# Substitutions in an antibody Fv directed at succinate dehydrogenase assembly factor 2

The antibody covered a mostly helical surface of succinate dehydrogenase assembly factor 2 from *Thiomicrospira*. Leucine, methionine and aromatic side chains lay there among acidic residues, with a short stretch of loop at one edge.

Target sequence: MKNHQAWLNPIRIAARRGNLEAELLLDAYIDKVLSQQNNPELISQFTQLLEQDDQTLFDWLMHPDSSPPRFQSLITDIRKTYLTPS

Starting Fv: VH: QVQLVQSGAEVKKPGSSVKVSCKASGGSFSDSNISWVRQAPGQGLEWMGGIMLILDKANYAQKFQGRVTITADESTSTAYMELSSLRSEDTAVYYCARASEKFNGKAMDVWGKGTTVTVSS VL: QSVLTQPPSVSAAPGQKVTISCSGSSSNIGRDDVSWYQQLPGTAPKLLIYDNKPADSGIPDRFSGSKSGTSATLGITGLQTGDEADYYCGTVDRRTRPLMVFGGGTKLTVL

The two are predicted to dock like this:
């Protein structure tokens, strides 16, 4: 049984997207990384990422080089978390 | 207009493998999710797996995990599905289908005509 | 055995209305968009409805979709004999792995 952390609920809701690929990437990062740590700077950065509109966020997640430098490391880690088996 | 052209019908013996191809023409390949869906005679649609081309990530239905391999070759705009350890229950029509970004990668808006695979001894 | 449950068959006379139900769960229909596919005899499936709307302008407006809770419905009005087909609902399932799921299909007969 994983930690169920109610404080993540607003983040899970904010991470919902129409696009399948984007949602799968974001859900994996929340479940495997954010739920397993207590780093307020990382949580703040992730929340700032989620403030982007759907098309912008989709484009950055699919093409990390198109993202602003301040998000590139986070986006790379989000992709790695999903694409790397366990 | 995008079309998906599948390879021809196959007759196979139990225990062998089959590899079906699905070539896209008339549109973008790399932004698509390509799914493989089969339909046994008189039965419903069964999703086997797919590949999200933009991420180069294959996903498989649990029922087929370990027996199915889905790949793609962007240079030829072709996706492949290989099913191993065939048995008579694998006799079906195998469809490839595209789910485009227009439908959020979730709905199959273009379908191939199907490839009949018959497994008999 | 299907994750999404549909009635096996429905029938109605030409000109009548019919609905086809699709029951799922909170891990699929309850959080994701629903697709409806038509499969005419001897042909590949065709996308009719995505997210309760016609997939393209060629789909007659007598086909409609709706969704409530964990259930979805395909509505067909003004039935025509050419509507005889198998109809499948489909969606994404976030908890179980097959990821993409179909209902078991509903055979529509037009009398």
């Amino acid at each position: 049984m994983k930690n169920h952390q109610a404080w993540l609920n607003p983040i899970r809701i904010a991470a919902r997207r129409g696009n399948l690929e984007a949602e799968l990437l974001l859900d994996a990062y929340i479940d495997k990384v954010l739920s397993q740590q207590n780093n307020p700077e990382l949580i703040s950065q992730f929340t700032q990422l989620l403030e982007q509109d759907d098309q912008t966020l989709f484009d950055w997640l699919m093409h990390p080089d198109s993202s602003p430098p301040r998000f590139q490391s986070l986006i790379t880690d989000i992709r790695k978390t999903y694409l790397t088996p366990s | 207009q995008v079309q998906l052209v599948q390879s021809g019908a196959e007759v196979k013996k139990p225990g062998s493998s089959v590899k079906v191809s699905c070539k896209a023409s008339g549109g973008s390949f790399s932004d698509s999710n390509i799914s493989w869906v089969r339909q046994a005679p008189g039965q419903g649609l069964e999703w086997m797996g797919g590949i999200m081309l933009i991420l180069d990530k294959a996903n498989y239905a649990q029922k087929f995990q370990g027996r199915v391999t889905i790949t793609a070759d962007e240079s030829t705009s072709t996706a492949y599905m290989e099913l191993s350890s065939l048995r008579s229950e694998d006799t079906a029509v195998y469809y490839c289908a595209r789910a485009s970004e227009k439908f959020n990668g979730k709905a199959m808006d273009v379908w191939g005509k199907g490839t009949t695979v018959t497994v008999s001894s | 055995q299907s994750v999404l449950t549909q009635p096996p068959s429905v029938s109605a006379a030409p000109g009548q209305k019919v609905t086809i139900s699709c029951s799922g769960s909170s891990s699929n229909i309850g959080r994701d968009d629903v697709s409806w596919y038509q499969q005419l005899p001897g042909t590949a499936p065709k996308l009719l409805i995505y997210d309760n709307k016609p997939a393209d302008s060629g789909i007659p407006d007598r086909f409609s979709g709706s969704k409530s809770g964990t259930s979805a419905t395909l509505g067909i009005t003004g039935l025509q004999t050419g509507d005889e087909a198998d109809y499948y609902c489909g969606t994404v399932d976030r908890r179980t792995r097959p990821l993409m799921v179909f209902g078991g299909g509903t055979k529509l007969t037009v009398l």

All structures and outcomes described here were computational predictions, untested by experiment. Residues are numbered sequentially along each chain, not by an antibody scheme. Antibody residues are marked heavy or light, and all others belong to the target.

In the starting design, heavy Met52, Ile54, Leu55 and Lys57 of CDR-H2 covered target Glu21, Leu24, Met62, His63, Tyr82 and Leu83, while heavy Asn33 hydrogen-bonded to Glu21. CDR-H3 met Phe58 and the segment from Gly18 to Leu20. The light chain touched Leu20 and Leu24 and formed salt bridges with Glu23 and Asp27. Each trial was made from, and compared with, the best design so far, termed the parent.

## Trial 1: light R97G

Light R97G could be regarded as roughly neutral for predicted binding. Neither arginine nor glycine at this CDR-L3 position touched the target consistently, which probably explained the indifference. Heavy Ile54 lost its contact with His63 at no evident cost, and the parent was retained.

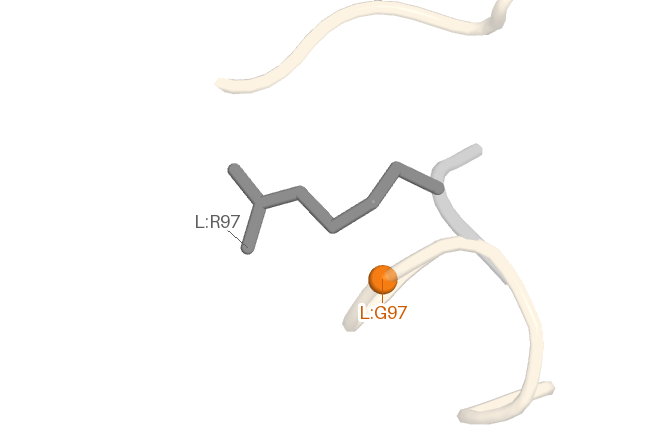
Light R97G, with the old side chain in gray and the new in orange; target residues, blue in other close-ups, are too distant to appear. In every panel, a dashed line is a polar contact in that particular model; the text counts only contacts that most of the models share.

## Trial 2: heavy N104S and light V92L

With heavy N104S and light V92L, the Fv was predicted to bind more weakly than the parent. Heavy Ser104, in CDR-H3, kept the main-chain hydrogen bond with Leu20 but lacked the asparagine's contacts with Gly18 and Asn19. Light Leu92 rested against Leu20 as valine had, and heavy Asn59 gained a hydrogen bond to Tyr82. The lost loop contacts were a plausible cause, although the two substitutions were not separated.

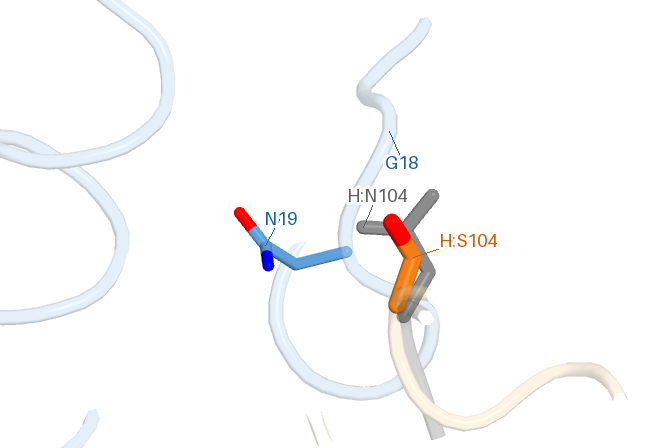
Heavy N104S beside target Gly18 and Asn19.

## Trial 3: heavy N33L and light V92P

Heavy N33L with light V92P amounted to a predicted setback. In CDR-H1, leucine could not reproduce the asparagine's hydrogen bond to Glu21 and only grazed that residue, while light Pro92 maintained contact with Leu20. Heavy Leu55 also left Glu21, and heavy Glu101 gained a hydrogen bond to Gln55 but approached the like-charged Asp59. Depriving an interface carboxylate of its donor may have been costly, though the proline could have contributed.

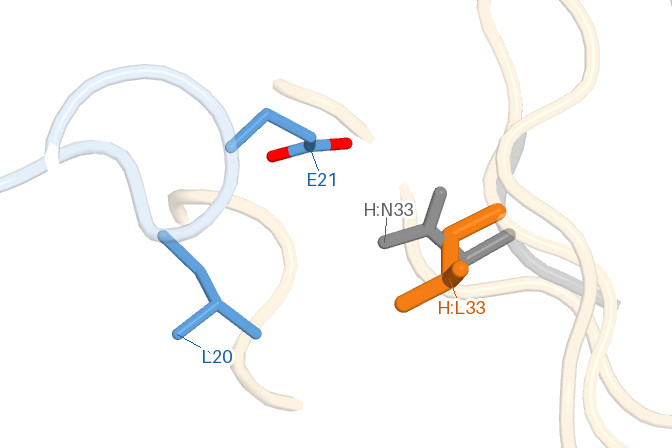
Heavy N33L beside target Leu20 and Glu21.

## Trial 4: heavy N104A

Heavy N104A was a downgrade to modelled binding. The hydrogen bond with Leu20, which needed only backbone atoms, survived, but the methyl group did not reach Gly18 or Asn19. Heavy Lys106 traded its hydrogen bond to the Gly18 backbone for a salt bridge with Glu23, and heavy Ile54 lost His63. This single substitution suggested that the asparagine side chain helped seat CDR-H3 against the target loop.

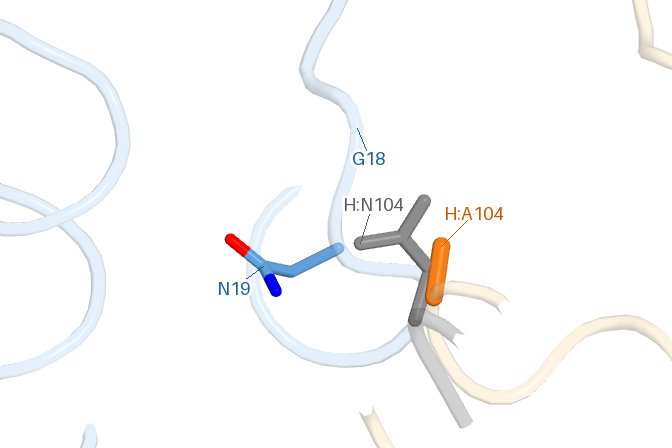
Heavy N104A beside target Gly18 and Asn19.

## Trial 5: heavy K57I and N104L

The variant carrying heavy K57I and N104L was computed to bind less strongly than the parent. Heavy Ile57 lay against Tyr82 and Leu83, as lysine had. Heavy Leu104 retained the backbone bond to Leu20 but lost Gly18 and Asn19, so a size similar to asparagine's did not ensure the same fit. Heavy Lys106 again gained a salt bridge with Glu23.

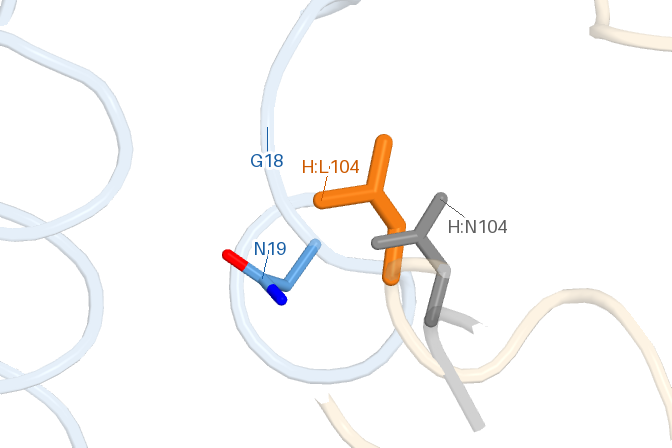
Heavy N104L beside target Gly18 and Asn19.

## Trial 6: heavy K57I

Taken alone, heavy K57I was a setback in the predictions. Both side chains contacted Tyr82 and Leu83, so the contacts did not explain the difference. The result did mean that the preceding loss could not be assigned to heavy N104L alone.

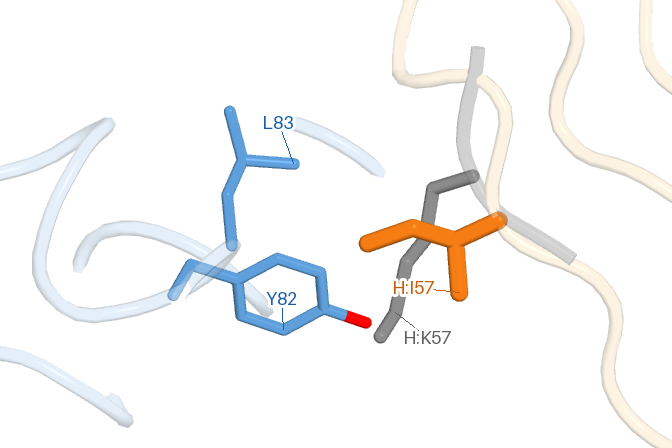
Heavy K57I beside target Tyr82 and Leu83.

## Trial 7: heavy I54M

Heavy I54M represented an upgrade to predicted binding. Methionine kept the isoleucine's contacts with Met62 and His63 and extended to Phe58. Its longer, unbranched side chain probably let CDR-H2 cover more of this hydrophobic patch, and a thioether generally sits well against an aromatic ring. The variant became the parent.

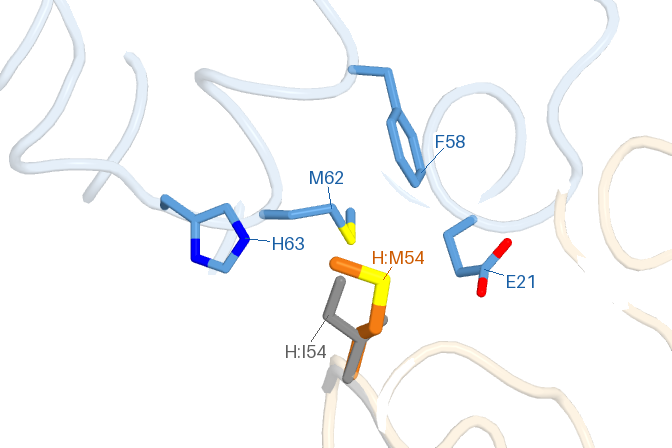
Heavy I54M among target Glu21, Phe58, Met62 and His63.

## Trial 8: heavy G105L and light R31S

With heavy G105L and light R31S, binding was predicted to be far weaker than in the parent. Heavy Gly105 of CDR-H3 had only brushed Leu20, whereas leucine pressed against Glu21 and Phe58. Heavy Asn33 lost its bond to Glu21, and heavy Leu55 shifted from Glu21 and Leu25 to Tyr82. Light Ser31 removed a positive charge near Arg16 but made no lasting contact. The added bulk may have displaced existing interactions, although either substitution could have contributed.

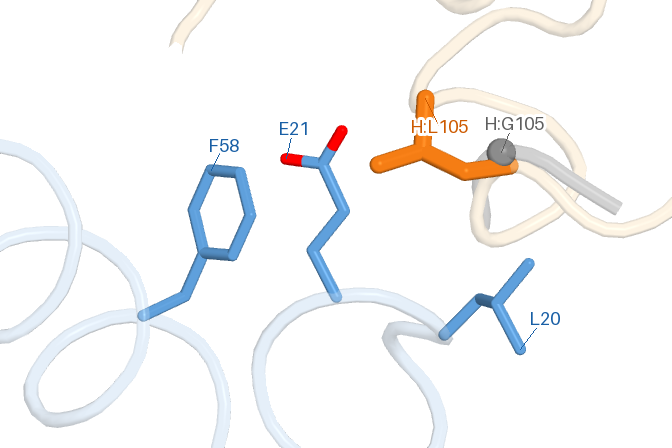
Heavy G105L among target Leu20, Glu21 and Phe58.

## Trial 9: heavy M52N and L55F

Together, heavy M52N and L55F were a large computed setback. Heavy Asn52 hydrogen-bonded to Glu21 but gave up the methionine's contacts with Leu24 and Tyr82. Heavy Phe55 kept Leu25 and Met62, left Glu21, and reached Arg79 and Leu83. Heavy Met54 also lost Phe58, and light Arg94 lost its packing against Glu23 and its salt bridge with Asp27. The pair apparently disturbed the fit well beyond CDR-H2.

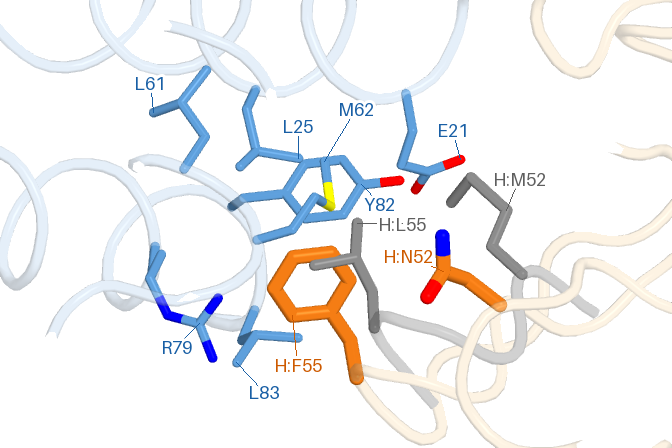
Heavy M52N and L55F with nearby target residues, including Glu21, Leu25, Met62, Arg79, Tyr82 and Leu83.

## Trial 10: heavy M54Y and L55V

Heavy M54Y with L55V was a severe downgrade to expected binding. Heavy Tyr54 touched Phe58, Met62 and His63, as methionine had, but heavy Val55 exchanged Glu21, Leu25 and Met62 for Tyr82. Heavy Asn33 added packing against Glu21, while light Arg94 lost its salt bridge with Asp27. Valine may have been too short for the leucine's site, though a cost from the tyrosine was not excluded.

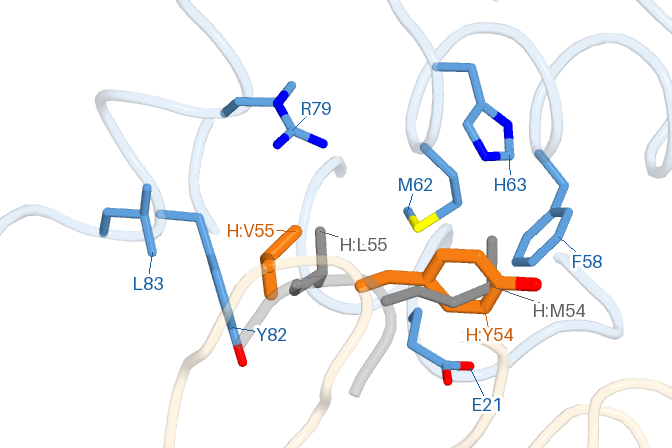
Heavy M54Y and L55V with nearby target residues, including Glu21, Phe58, Met62, His63 and Tyr82.

## Trial 11: heavy L55S and E101H

The Fv bearing heavy L55S and E101H was modelled as binding much more weakly than the parent. Heavy Ser55 hydrogen-bonded to Glu21 and touched Tyr82 but lost Leu25 and Met62. In CDR-H3, heavy His101 kept the glutamate's contact with Phe58 and added a hydrogen bond to Asn19. Among other rearrangements, heavy Asn33 lost its bond to Glu21, heavy Met52 left Tyr82, and heavy Met54 left Phe58. The new polar interactions apparently did not repay the lost nonpolar ones.

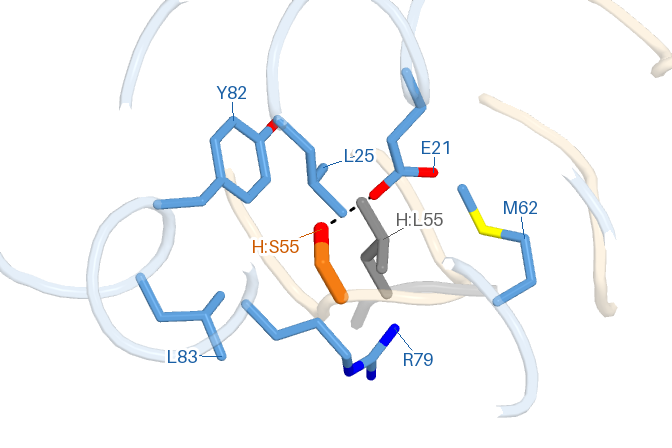
Heavy L55S with nearby target residues, including Glu21, Leu25, Met62 and Tyr82.

## Trial 12: heavy E101M and G105L

The prediction for heavy E101M with G105L was a major setback. Heavy Met101 preserved the contact with Phe58, while heavy Leu105 again occupied space beside Glu21 and Phe58. Heavy Leu55 gained Tyr82 as heavy Met52 lost it, and heavy Asn104 separated from Asn19. The recurrence of heavy G105L in a much poorer variant cast suspicion on it without isolating it.

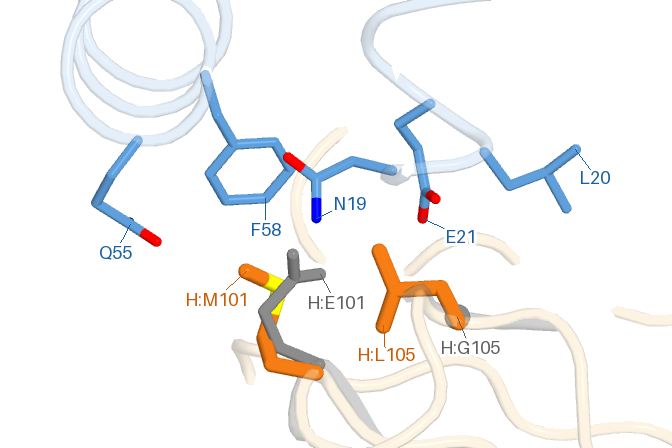
Heavy E101M and G105L among target Asn19, Leu20, Glu21, Gln55 and Phe58.

## Trial 13: heavy G105Y

Heavy G105Y alone was a steep downgrade to predicted binding. Where glycine had scarcely met Leu20, tyrosine lay against Glu21 and Phe58. Heavy Leu55 moved from Glu21 and Leu25 to Tyr82, which heavy Met52 no longer touched. Here the loss belonged to one substitution, supporting the inference that a large side chain at this position gained its contacts at the expense of CDR-H2.

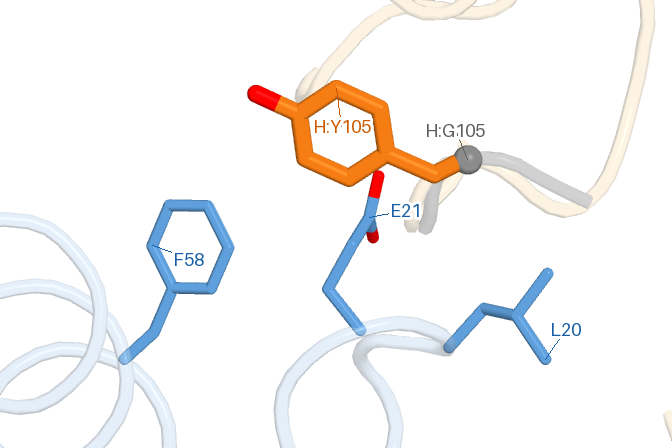
Heavy G105Y among target Leu20, Glu21 and Phe58.

## Trial 14: heavy N104Y

The heavy N104Y variant was predicted to bind about as strongly as the parent. Unlike serine, alanine and leucine, tyrosine preserved the contacts with Gly18 and Asn19 along with the backbone bond to Leu20. An amide and an aromatic ring are both planar, which may have allowed either to lie against this loop. The parent remained unchanged.

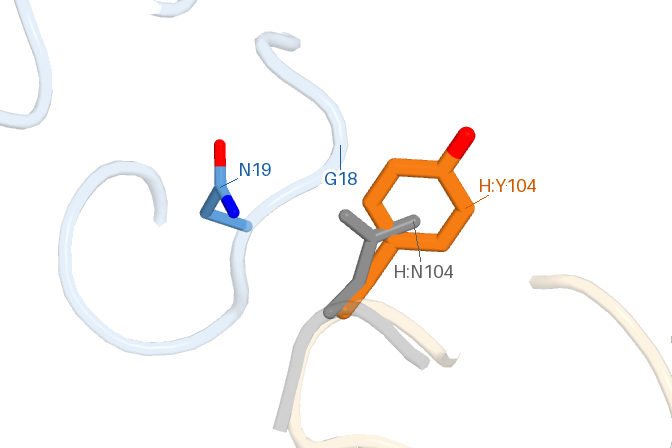
Heavy N104Y beside target Gly18 and Asn19.

## Trial 15: heavy A58T and E101R

Heavy A58T with E101R amounted to a large predicted improvement. Heavy Arg101 still contacted Phe58 and added a hydrogen bond to Asn19 and a salt bridge with Glu21, while heavy Met52 gained Leu20. Neither alanine nor threonine at heavy position 58 engaged the target steadily. Reversing a negative charge beside an acidic surface was the likelier explanation, but an indirect effect of threonine on CDR-H2 remained possible. Both substitutions were carried forward, with heavy I54M, in the new parent.

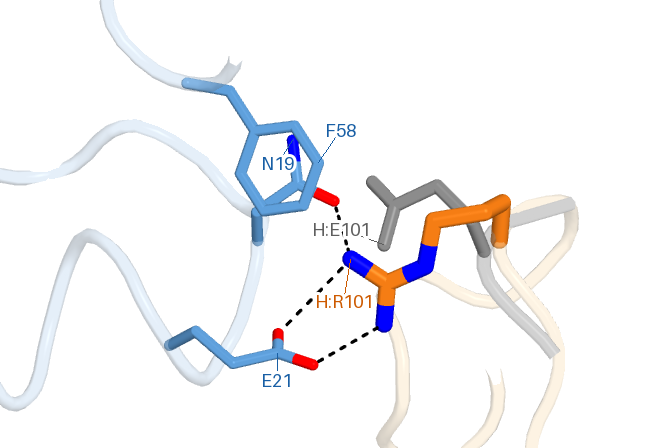
Heavy E101R among target Asn19, Glu21 and Phe58.

## Trial 16: heavy G105Y and light D32G

Heavy G105Y with light D32G was a major downgrade to computed binding. Tyrosine again reached Glu21 and Phe58, while heavy Met52 lost Leu20, heavy Leu55 lost Leu25, and heavy Arg101 lost its bond to Asn19. Light Gly32 removed a negative charge near Glu23 and had no stable contact. New salt bridges joined heavy Arg101 to Asp59 and light Arg31 to Glu23, but these seemingly could not offset the crowding inferred for heavy G105Y alone.

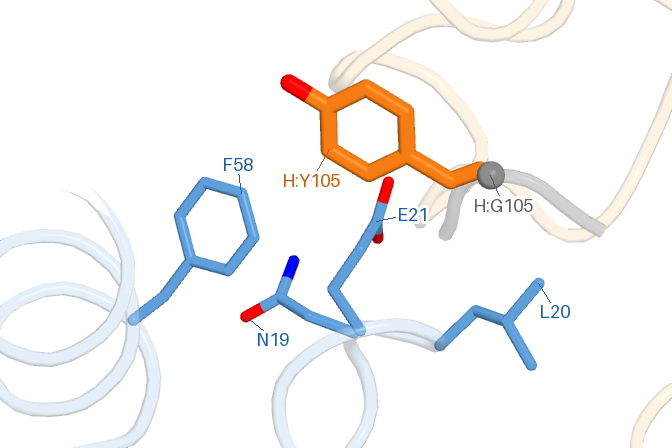
Heavy G105Y among target Asn19, Leu20, Glu21 and Phe58.

## Trial 17: heavy L55H

With heavy L55H, the Fv was expected to bind far more weakly than the parent. Histidine kept Met62 and reached Leu83 but lost Glu21 and Leu25. Heavy Arg101 also gave up its bonds to Asn19 and Glu21, pairing with Asp59 instead. A flat, polar ring probably fitted poorly where the branched hydrocarbon of leucine had sat, with consequences extending to CDR-H3.

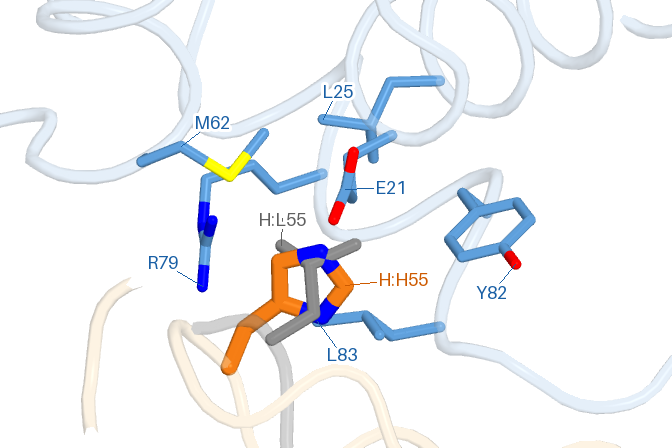
Heavy L55H with nearby target residues, including Glu21, Leu25, Met62 and Leu83.

## Trial 18: heavy L55Y and R101Y

Heavy L55Y with R101Y was a severe predicted setback. The variant could not be placed reliably on the target, so no contacts could be assigned to either tyrosine. It lacked both the leucine that had met Glu21, Leu25 and Met62 and the arginine that had engaged Asn19, Glu21 and Phe58, but their shares in the outcome were unknown.

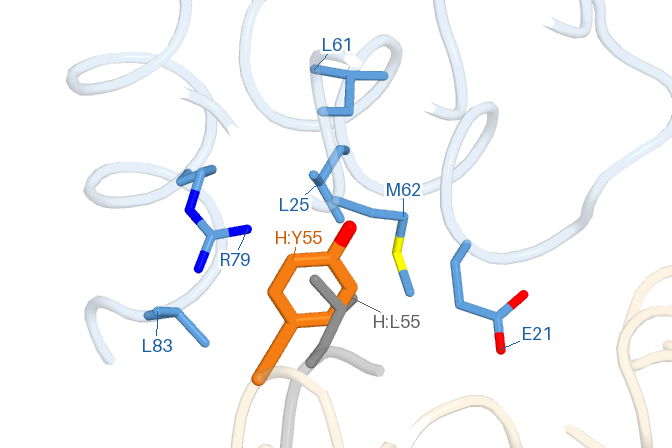
Heavy L55Y with nearby target residues, including Glu21, Leu25, Met62 and Leu83.

## The final design

The best design combined heavy I54M, A58T and E101R with the original light chain. It was predicted to bind far better than the starting Fv, and its interface was modelled with confidence.

Final Fv: VH: QVQLVQSGAEVKKPGSSVKVSCKASGGSFSDSNISWVRQAPGQGLEWMGGIMLMLDKTNYAQKFQGRVTITADESTSTAYMELSSLRSEDTAVYYCARASRKFNGKAMDVWGKGTTVTVSS VL: QSVLTQPPSVSAAPGQKVTISCSGSSSNIGRDDVSWYQQLPGTAPKLLIYDNKPADSGIPDRFSGSKSGTSATLGITGLQTGDEADYYCGTVDRRTRPLMVFGGGTKLTVL

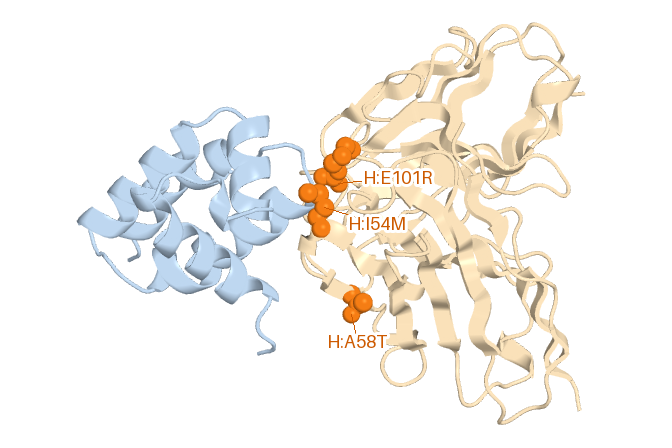
The final complex, with the target in pale blue, the antibody in pale orange and the side chains of heavy I54M, A58T and E101R as orange spheres.

## What the target favored in a binder

The predictions favored nonpolar coverage from CDR-H2 combined with polar partners for Glu21. Methionine at heavy 52 spanned Leu20, Glu21, Leu24 and Tyr82, and methionine at heavy 54 covered Phe58 and Met62. Leucine was preferred at heavy 55, where every variant with a replacement fared far worse, although only histidine was tried alone. Lysine was preferred to isoleucine at heavy 57. Glu21 accepted a hydrogen bond from heavy Asn33 and formed a salt bridge with heavy Arg101, whose benefit was seen only alongside heavy Thr58.

At heavy 104, the predictions favored a side chain able to lie against Gly18 and Asn19, either asparagine or tyrosine, followed by glycine at heavy 105. The best design also matched Glu23 and Asp27 with basic residues (heavy Lys106, light Arg31 and light Arg94) and covered Leu20 and Leu24 with light Val92 and light Leu99, though none of these was varied alone. The changes to avoid were bulk at heavy 105, a small side chain at heavy 104 and replacement of heavy Leu55. New contacts were generally a poor exchange when they displaced those already arranged around Glu21.